User: The target is a SnoaL-like domain-containing protein from Hyphomicrobiales.

Target sequence: MPAQVSEAEKARIERAIQAAVSGSWKEFAELTDEPFPNDASMREQFGDTSSRLQQADGNWEMTSGLGIVPDGSARLITVLIKAPPTVDIVLTLHSTSDRDDSTISIWTFFQQVNWGD

Starting nanobody, numbered sequentially: EVQLLESGGGEVQPGGSLRLSCAASGFYSFIDYLSWYRQAPGKQREWVSTIYGGVHTFYAESVKGRFTISRDNAKNTLYLQMSSLRAEDTAVYYCAKSGFYDYDLDDEDDVEYWGQGTLVTVKP

Computed backbone of the complex, before any changes:
């Protein structure tokens, strides 16, 4: 069977999206189990993306993908949020297992622009 | 269109160092999965290293501690710094961009775009 995003990972994704919809940096920052490598950068990513999600007013669709690091030490979860007309929002999580005790960290939360399309 | 162009290959003695570059064009994304693969004569192409988000790095066991992947976002250029080179590192090295949904980091079937390759030869 293909690997799937775990219940703990799904819950963390939902909470991160809810924090962004409510505009709450405090709630969002508490959702990462490992510190952001650059707090100021993540704060800017959050602010821009949160504003975009608030403007979209729930008119988006989400898909998620899961990659497993070759040595099995980590799971990389990419959540793509498509809000018309064009710009994708990307939430990336790093997770250490598919169990409830996984260490789950937020790596990116920003708007992706495809260059050259 | 997406284009990847490797450079920096050459001949080097065992224990030596070499830095490969991959100039990328036709895309720019903070979340690109950019990788190096290599193919020795008569062997299957194998994954070497991947960088995500410009800061998160992954390495094949055979190169951990000897190779360092990095990215210069301003130049949109991927680097592979190789040190303590061994004869078994002789290969054509390829730059690769992968999709970010349906991927295993070491699965070349997930690669969307390949460079043309640059040859590294480690000789006594």
């Amino acid at each position: 069977m293909p690997a799937q995003v775990s219940e703990a990972e799904k819950a963390r994704i939902e909470r991160a999206i809810q924090a962004a919809v409510s505009g709450s940096w405090k709630e969002f920052a508490e959702l990462t189990d490992e510190p952001f490598p650059n707090d100021a950068s993540m704060r800017e990513q959050f602010g821009d993306t949160s504003s975009r999600l608030q403007q979209a007013d729930g008119n988006w669709e989400m898909t998620s993908g899961l990659g497993i690091v070759p040595d099995g030490s980590a799971r990389l979860i990419t959540v793509l949020i498509k809000a018309p007309p064009t710009v994708d929002i990307v939430l990336t999580l790093h997770s250490t297992s598919d169990r409830d005790d996984s260490t789950i960290s937020i790596w990116t939360f920003f708007q992706q622009v495809n260059w050259g399309d | 269109e997406v284009q990847l162009l490797e450079s920096g290959g050459g001949e080097v003695q065992p224990g030596g160092s070499l830095r490969l570059s991959c100039a990328a064009s036709g895309f720019y994304s903070f979340i690109d999965y950019l990788s190096w693969y290599r193919q020795a004569p008569g062997k299957q192409r194998e994954w070497v290293s991947t960088i995500y988000g410009g800061v998160h790095t992954f390495y094949a066991e055979s190169v951990k501690g000897r190779f360092t992947i990095s990215r210069d976002n301003a130049k949109n250029t991927l680097y592979l710094q190789m040190s303590s080179l061994r004869a078994e590192d002789t290969a054509v090295y390829y730059c690769a961009k992968s999709g970010f949904y349906d991927y295993d980091l070491d699965d070349e079937d997930d690669v969307e775009y390949w460079g043309q390759g640059t040859l590294v030869t480690v000789k006594p």

Advisor: Every structure here, and every effect of a substitution, comes from prediction rather than measurement.

User: Tell me what I31T does to affinity for the target.

Advisor: It raises predicted affinity, and this design becomes the parent sequence. The starting nanobody has no reliable placement, whereas Thr31 in CDR1 lies against target Phe110 and hydrogen-bonds to target Gln112. A small polar side chain may suit this partly polar spot better than isoleucine.

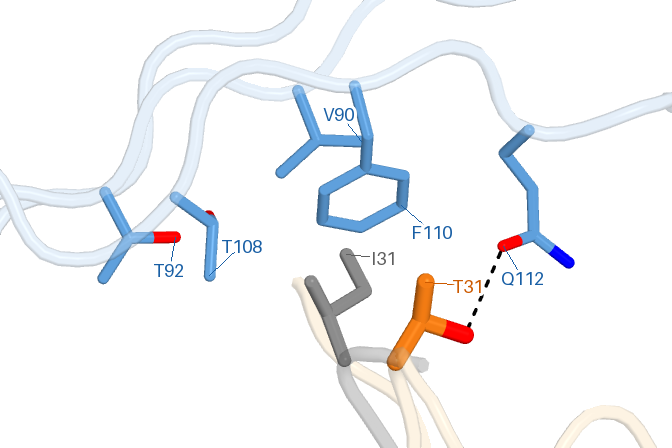
I31T near target Phe110 and Gln112, with the old side chain gray, the new one orange and target residues blue. Here and below, any dashes link polar atoms that lie close in one sampled model; only those that persist from model to model count as bonds in the text.

User: True or false: with Y28V, H56G and D106I, the binder no longer binds as well as the parent sequence.

Advisor: True, it is predicted to bind less well. In the parent, Tyr28, His56 and Asp106 touch target Trp115, Trp107 and Pro70, respectively. The variant cannot be placed reliably, perhaps because it loses two rings that meet tryptophans.

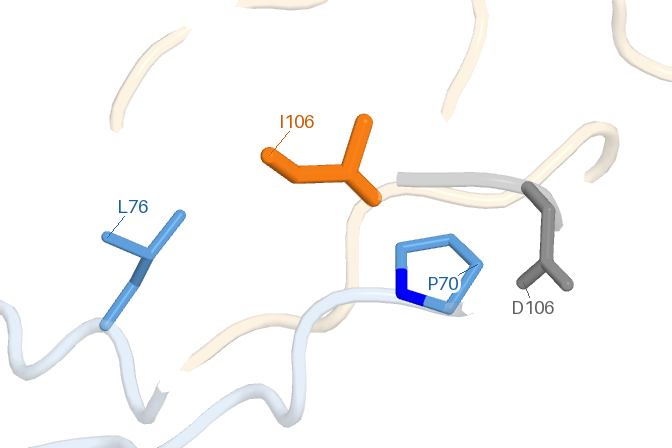
D106I overlaid on the parent's pose, near target Pro70 and Leu76.

User: How would binding shift if the binder took on F30S, Y52E, H56Y and F58M?

Advisor: It is predicted to weaken greatly, leaving no clear binding mode. The parent's Phe30 meets target Phe110, its CDR2 residues Tyr52, His56 and Phe58 gather around target Trp107, and Tyr52 hydrogen-bonds to target Thr92 and Thr108. Removing three aromatic rings probably dismantles much of this packing.

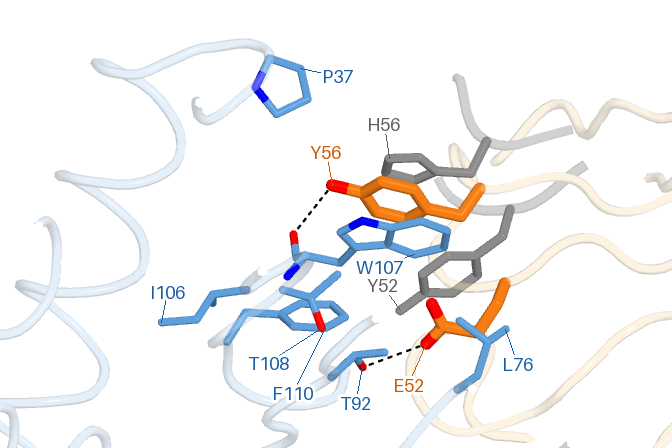
Y52E and H56Y near target Thr92, Trp107 and Thr108.

User: Would the L105F variant bind better or worse than the parent sequence?

Advisor: Worse, by prediction. Leu105 in CDR3 rests against target Pro70 and Leu76. The larger ring may not fit this arrangement, though the variant's structure is too uncertain to tell.

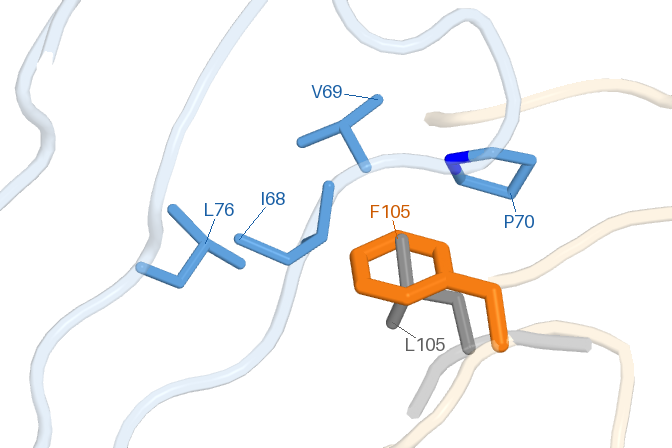
L105F near target Pro70 and Leu76.

User: Would swapping the parent sequence for the Y52S, F58I, Y103T and L105M variant improve our hit?

Advisor: No, it is a large predicted setback, with no dependable pose. Binder Tyr103 only grazes target Gly67, so likelier causes are losing the Tyr52 and Phe58 rings beside target Trp107, or altering Leu105 beside target Pro70.

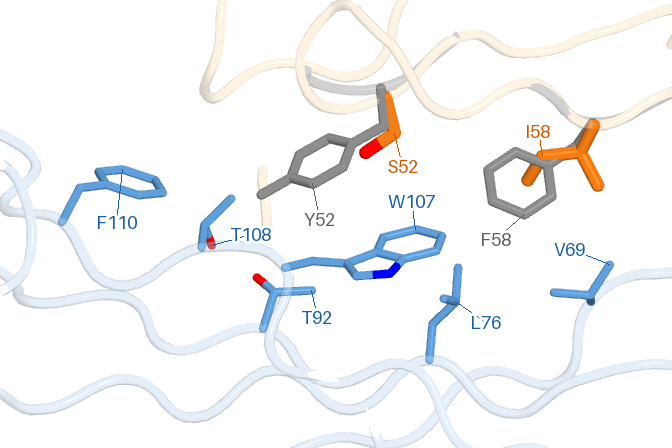
Y52S and F58I overlaid on the parent's pose, near target Leu76, Thr92 and Trp107.

User: Tell me what S29A, Y101G, L105F and D107N do to affinity.

Advisor: They raise predicted affinity, giving the new parent sequence. The pose shifts: Ala29 gains contact with target Gln112, and Phe105 lies along target Ile68, Val69 and Pro70, with a backbone hydrogen bond to Ile68. Gly101 gives up the tyrosine's packing and its hydrogen bond to target Thr63, while binder position 107 still makes no lasting contact. Since L105F alone ranks worse, its fit seems to depend on context, possibly a loop made flexible by glycine.

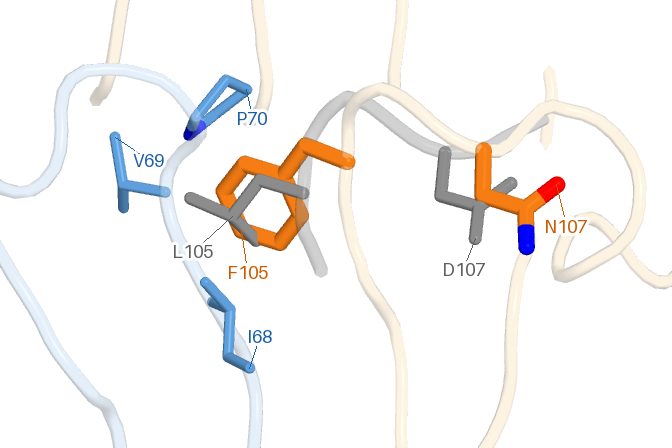
L105F and D107N near target Ile68, Val69 and Pro70, with the old binder overlaid on the new pose.

User: True or false: with Y28H, D104N, F105L and D106N, the binder no longer binds as well as the parent sequence.

Advisor: True, predicted binding is far weaker, and the placement becomes uncertain. The parent's Tyr28 and Phe105 pack and pair backbones with target Trp115 and Ile68, respectively, while Asp104 grazes target Ile68 and Asp106 touches target Pro70. Disturbing both regions together may be the cost.

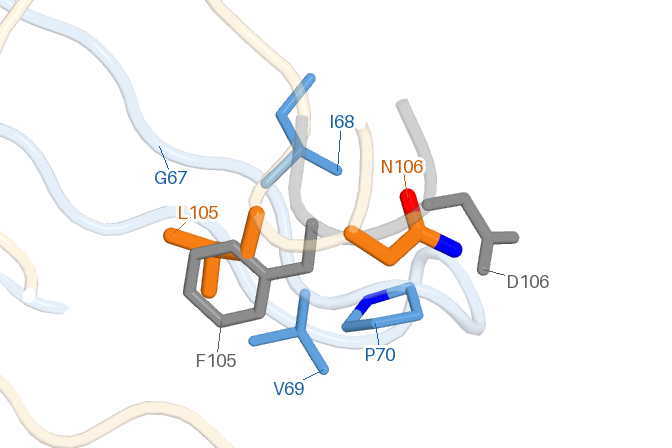
F105L and D106N near target Ile68 and Pro70.

User: How would binding shift with Y28N, F100Y and D102Q?

Advisor: It is expected to weaken sharply, with no trustworthy pose. The binder loses its ring against target Trp115, adds a hydroxyl where Phe100 covers target strand residues including Thr78 and Leu80, and lengthens the side chain that hydrogen-bonds to target Leu66. Any of these could contribute.

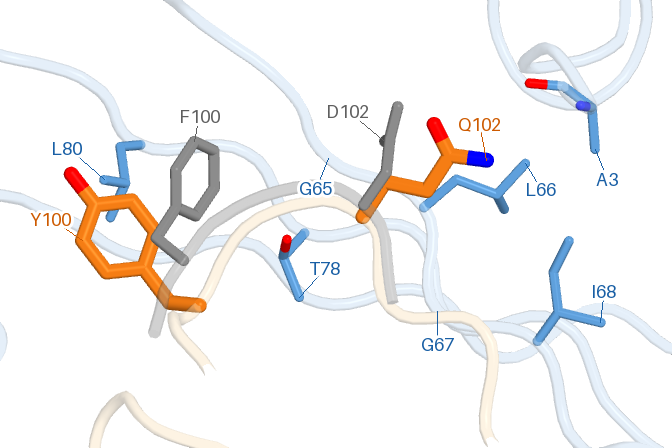
F100Y and D102Q overlaid on the parent's pose, near target Leu66, Thr78 and Leu80.

User: Would the Y28I, F30Y and T31N variant bind better or worse than the parent sequence?

Advisor: Better, as modelled, and it becomes the parent. Ile28 keeps the contacts with target Trp115 and adds a backbone hydrogen bond to target Asn114. Asn31 stays on target Val90 and gains a hydrogen bond to target Gln112, while Tyr30 meets target Phe110 and Val113 as phenylalanine does. The added bonds may explain the gain.

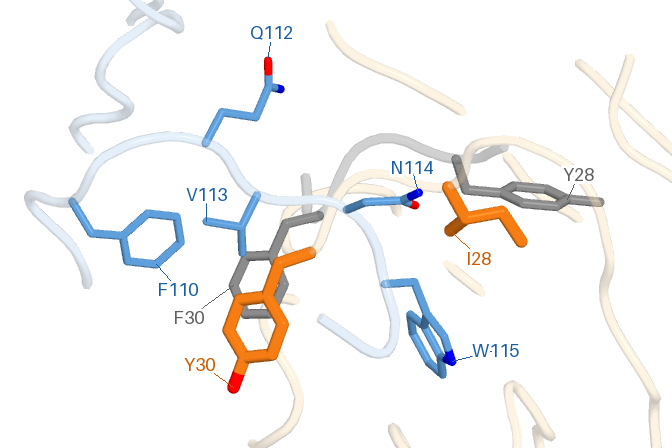
F30Y and Y28I near target Phe110, Asn114 and Trp115.

User: Would swapping the parent sequence for the Y30F variant improve our hit?

Advisor: No, it is predicted to be a lateral change, so Tyr30 stays. Both residues make the same contacts with target Phe110 and Val113, suggesting the hydroxyl adds little.

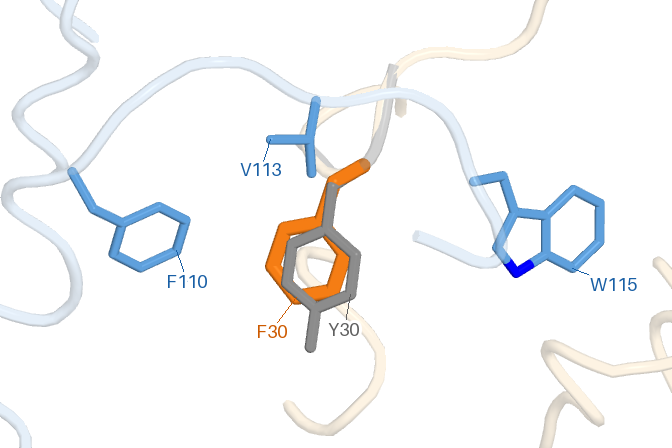
Y30F near target Phe110 and Val113.

User: Tell me what I28Y, N31T and H56F do to affinity.

Advisor: They raise computed affinity and are carried forward. Where His56 touches only target Trp107, Phe56 also reaches target Pro37 and Thr108. This wider nonpolar contact may outweigh CDR1's lost hydrogen bonds to target Asn114 and Gln112, although no design tests H56F alone.

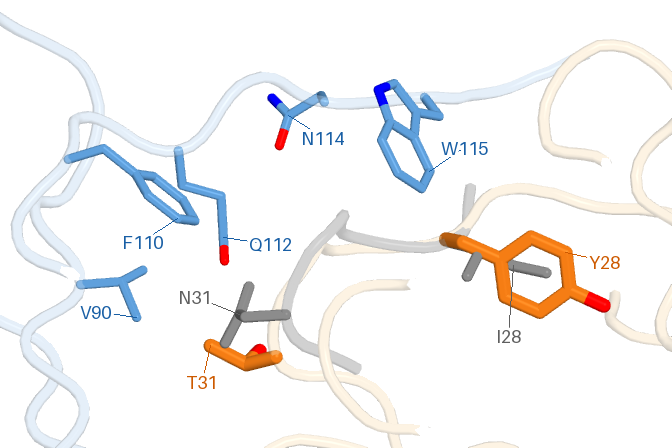
I28Y and N31T near target Val90, Gln112 and Trp115.

User: True or false: with Y28W, Y30M and G101Y, the binder no longer binds as well as the parent sequence.

Advisor: False; it is predicted to bind about as well, and the parent stays. Trp28 and Met30 lose contact with target Trp115, but Met30 still meets target Phe110, and Tyr101 reaches target Thr63. Gains and losses may cancel.

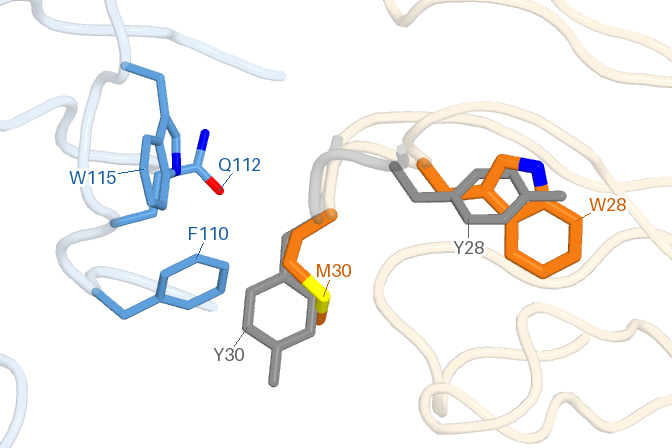
Y30M and Y28W near target Phe110 and Trp115.

User: How would binding shift if the binder took on D102S?

Advisor: It would be expected to weaken. Asp102 hydrogen-bonds to the backbone of target Leu66, which Ser102 only brushes. Serine is probably too short to replace the carboxylate.

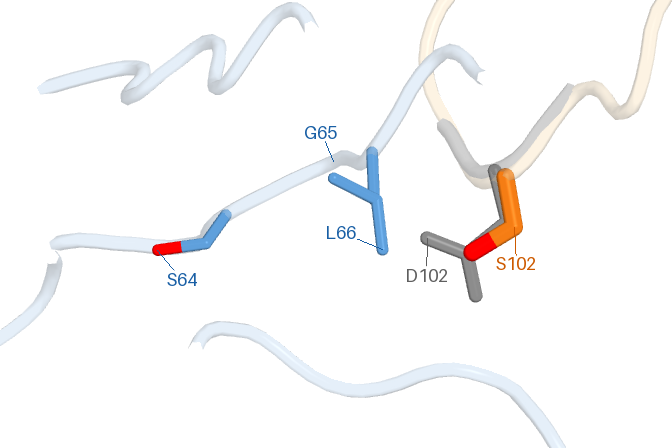
D102S near target Gly65 and Leu66.

User: Would the Y28T, F56H and F100I variant bind better or worse than the parent sequence?

Advisor: Much worse, by prediction. Thr28 scarcely reaches target Trp115, His56 keeps only target Trp107, and Ile100 loses target Thr63 and Ser64. A new salt bridge from binder Lys64 to target Asp71 apparently cannot offset thinner packing in three places.

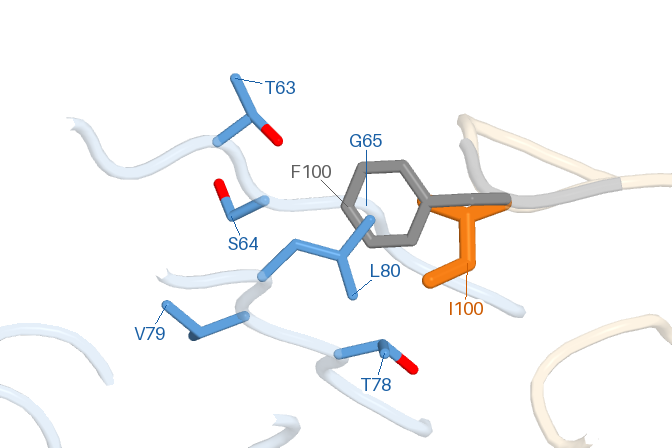
F100I near target Thr63, Ser64, Thr78 and Leu80.

User: Would swapping the parent sequence for the Y52F, F100M, F105I and D106Y variant improve our hit?

Advisor: No, a major setback is predicted, with no reliable placement. Phe52 lacks the hydroxyl that bonds to target Thr92, and the other substitutions alter CDR3 side chains lying against target Leu80, Ile68 and Pro70. Their effects cannot be separated.

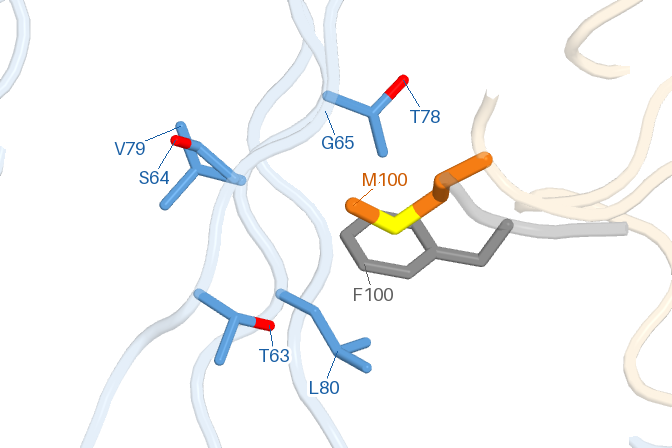
F100M near target Thr63, Thr78 and Leu80.

User: Tell me what F100L does to affinity.

Advisor: It leaves predicted affinity about unchanged, so Phe100 stays. Leu100 loses target Thr63, Ser64 and Leu80, but gains target Val90 and a backbone hydrogen bond to target Thr78. A ring seems dispensable here.

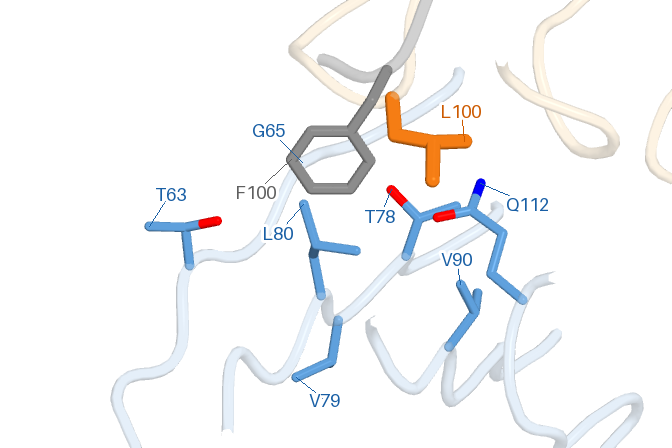
F100L near target Thr78, Leu80 and Val90.

User: True or false: with Y103P, the binder no longer binds as well as the parent sequence.

Advisor: True, modelled binding is far weaker. Tyr103 forms backbone hydrogen bonds with target Leu66 and Ile68, whereas Pro103 merely grazes target Gly67. Proline lacks an amide hydrogen and constrains the chain, which probably breaks this pairing. Binder Asp102 and Phe105 lose their hydrogen bonds too.

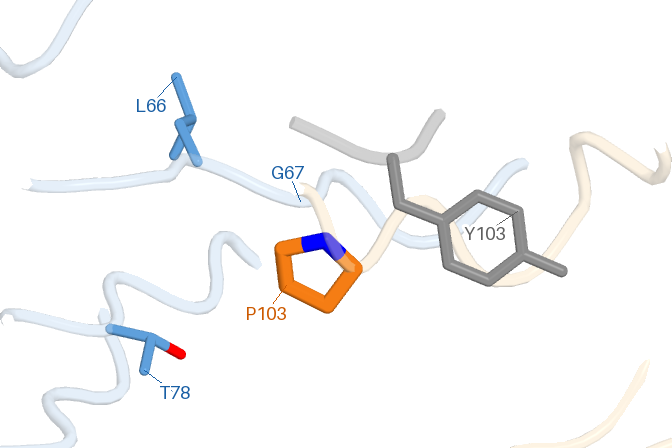
Y103P near target Leu66 and Gly67.

User: Which design ranks best overall, and what does this target want from a binder?

Advisor: The design made by I28Y, N31T and H56F ranks best, with predicted binding far above the start. Its net substitutions are S29A, F30Y, I31T, H56F, Y101G, L105F and D107N.

Its sequence: EVQLLESGGGEVQPGGSLRLSCAASGFYAYTDYLSWYRQAPGKQREWVSTIYGGVFTFYAESVKGRFTISRDNAKNTLYLQMSSLRAEDTAVYYCAKSGFGDYDFDNEDDVEYWGQGTLVTVKP

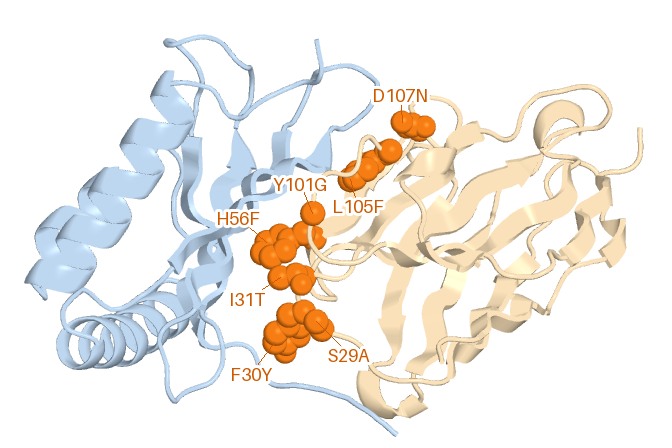
The final complex, with the target pale blue, the binder pale orange and side chains that differ from the start as orange spheres.

The predictions favor a CDR3 that pairs with the target strand from Leu66 to Ile68, using the binder's Asp102 side chain and the backbones of Tyr103 and Phe105. Binder position 100 takes phenylalanine or leucine, while Phe105 is favored only alongside other substitutions.

In CDR2, they favor aromatics: Tyr52 bonding to target Thr92, with Phe56 and Phe58 against target Trp107. In CDR1, they favor threonine over isoleucine at 31 and a sizeable, largely nonpolar residue at 30 against target Phe110. Tyrosine or isoleucine at 28 can meet target Trp115.

They disfavor proline at binder position 103, serine at 102, and removing several interface rings at once.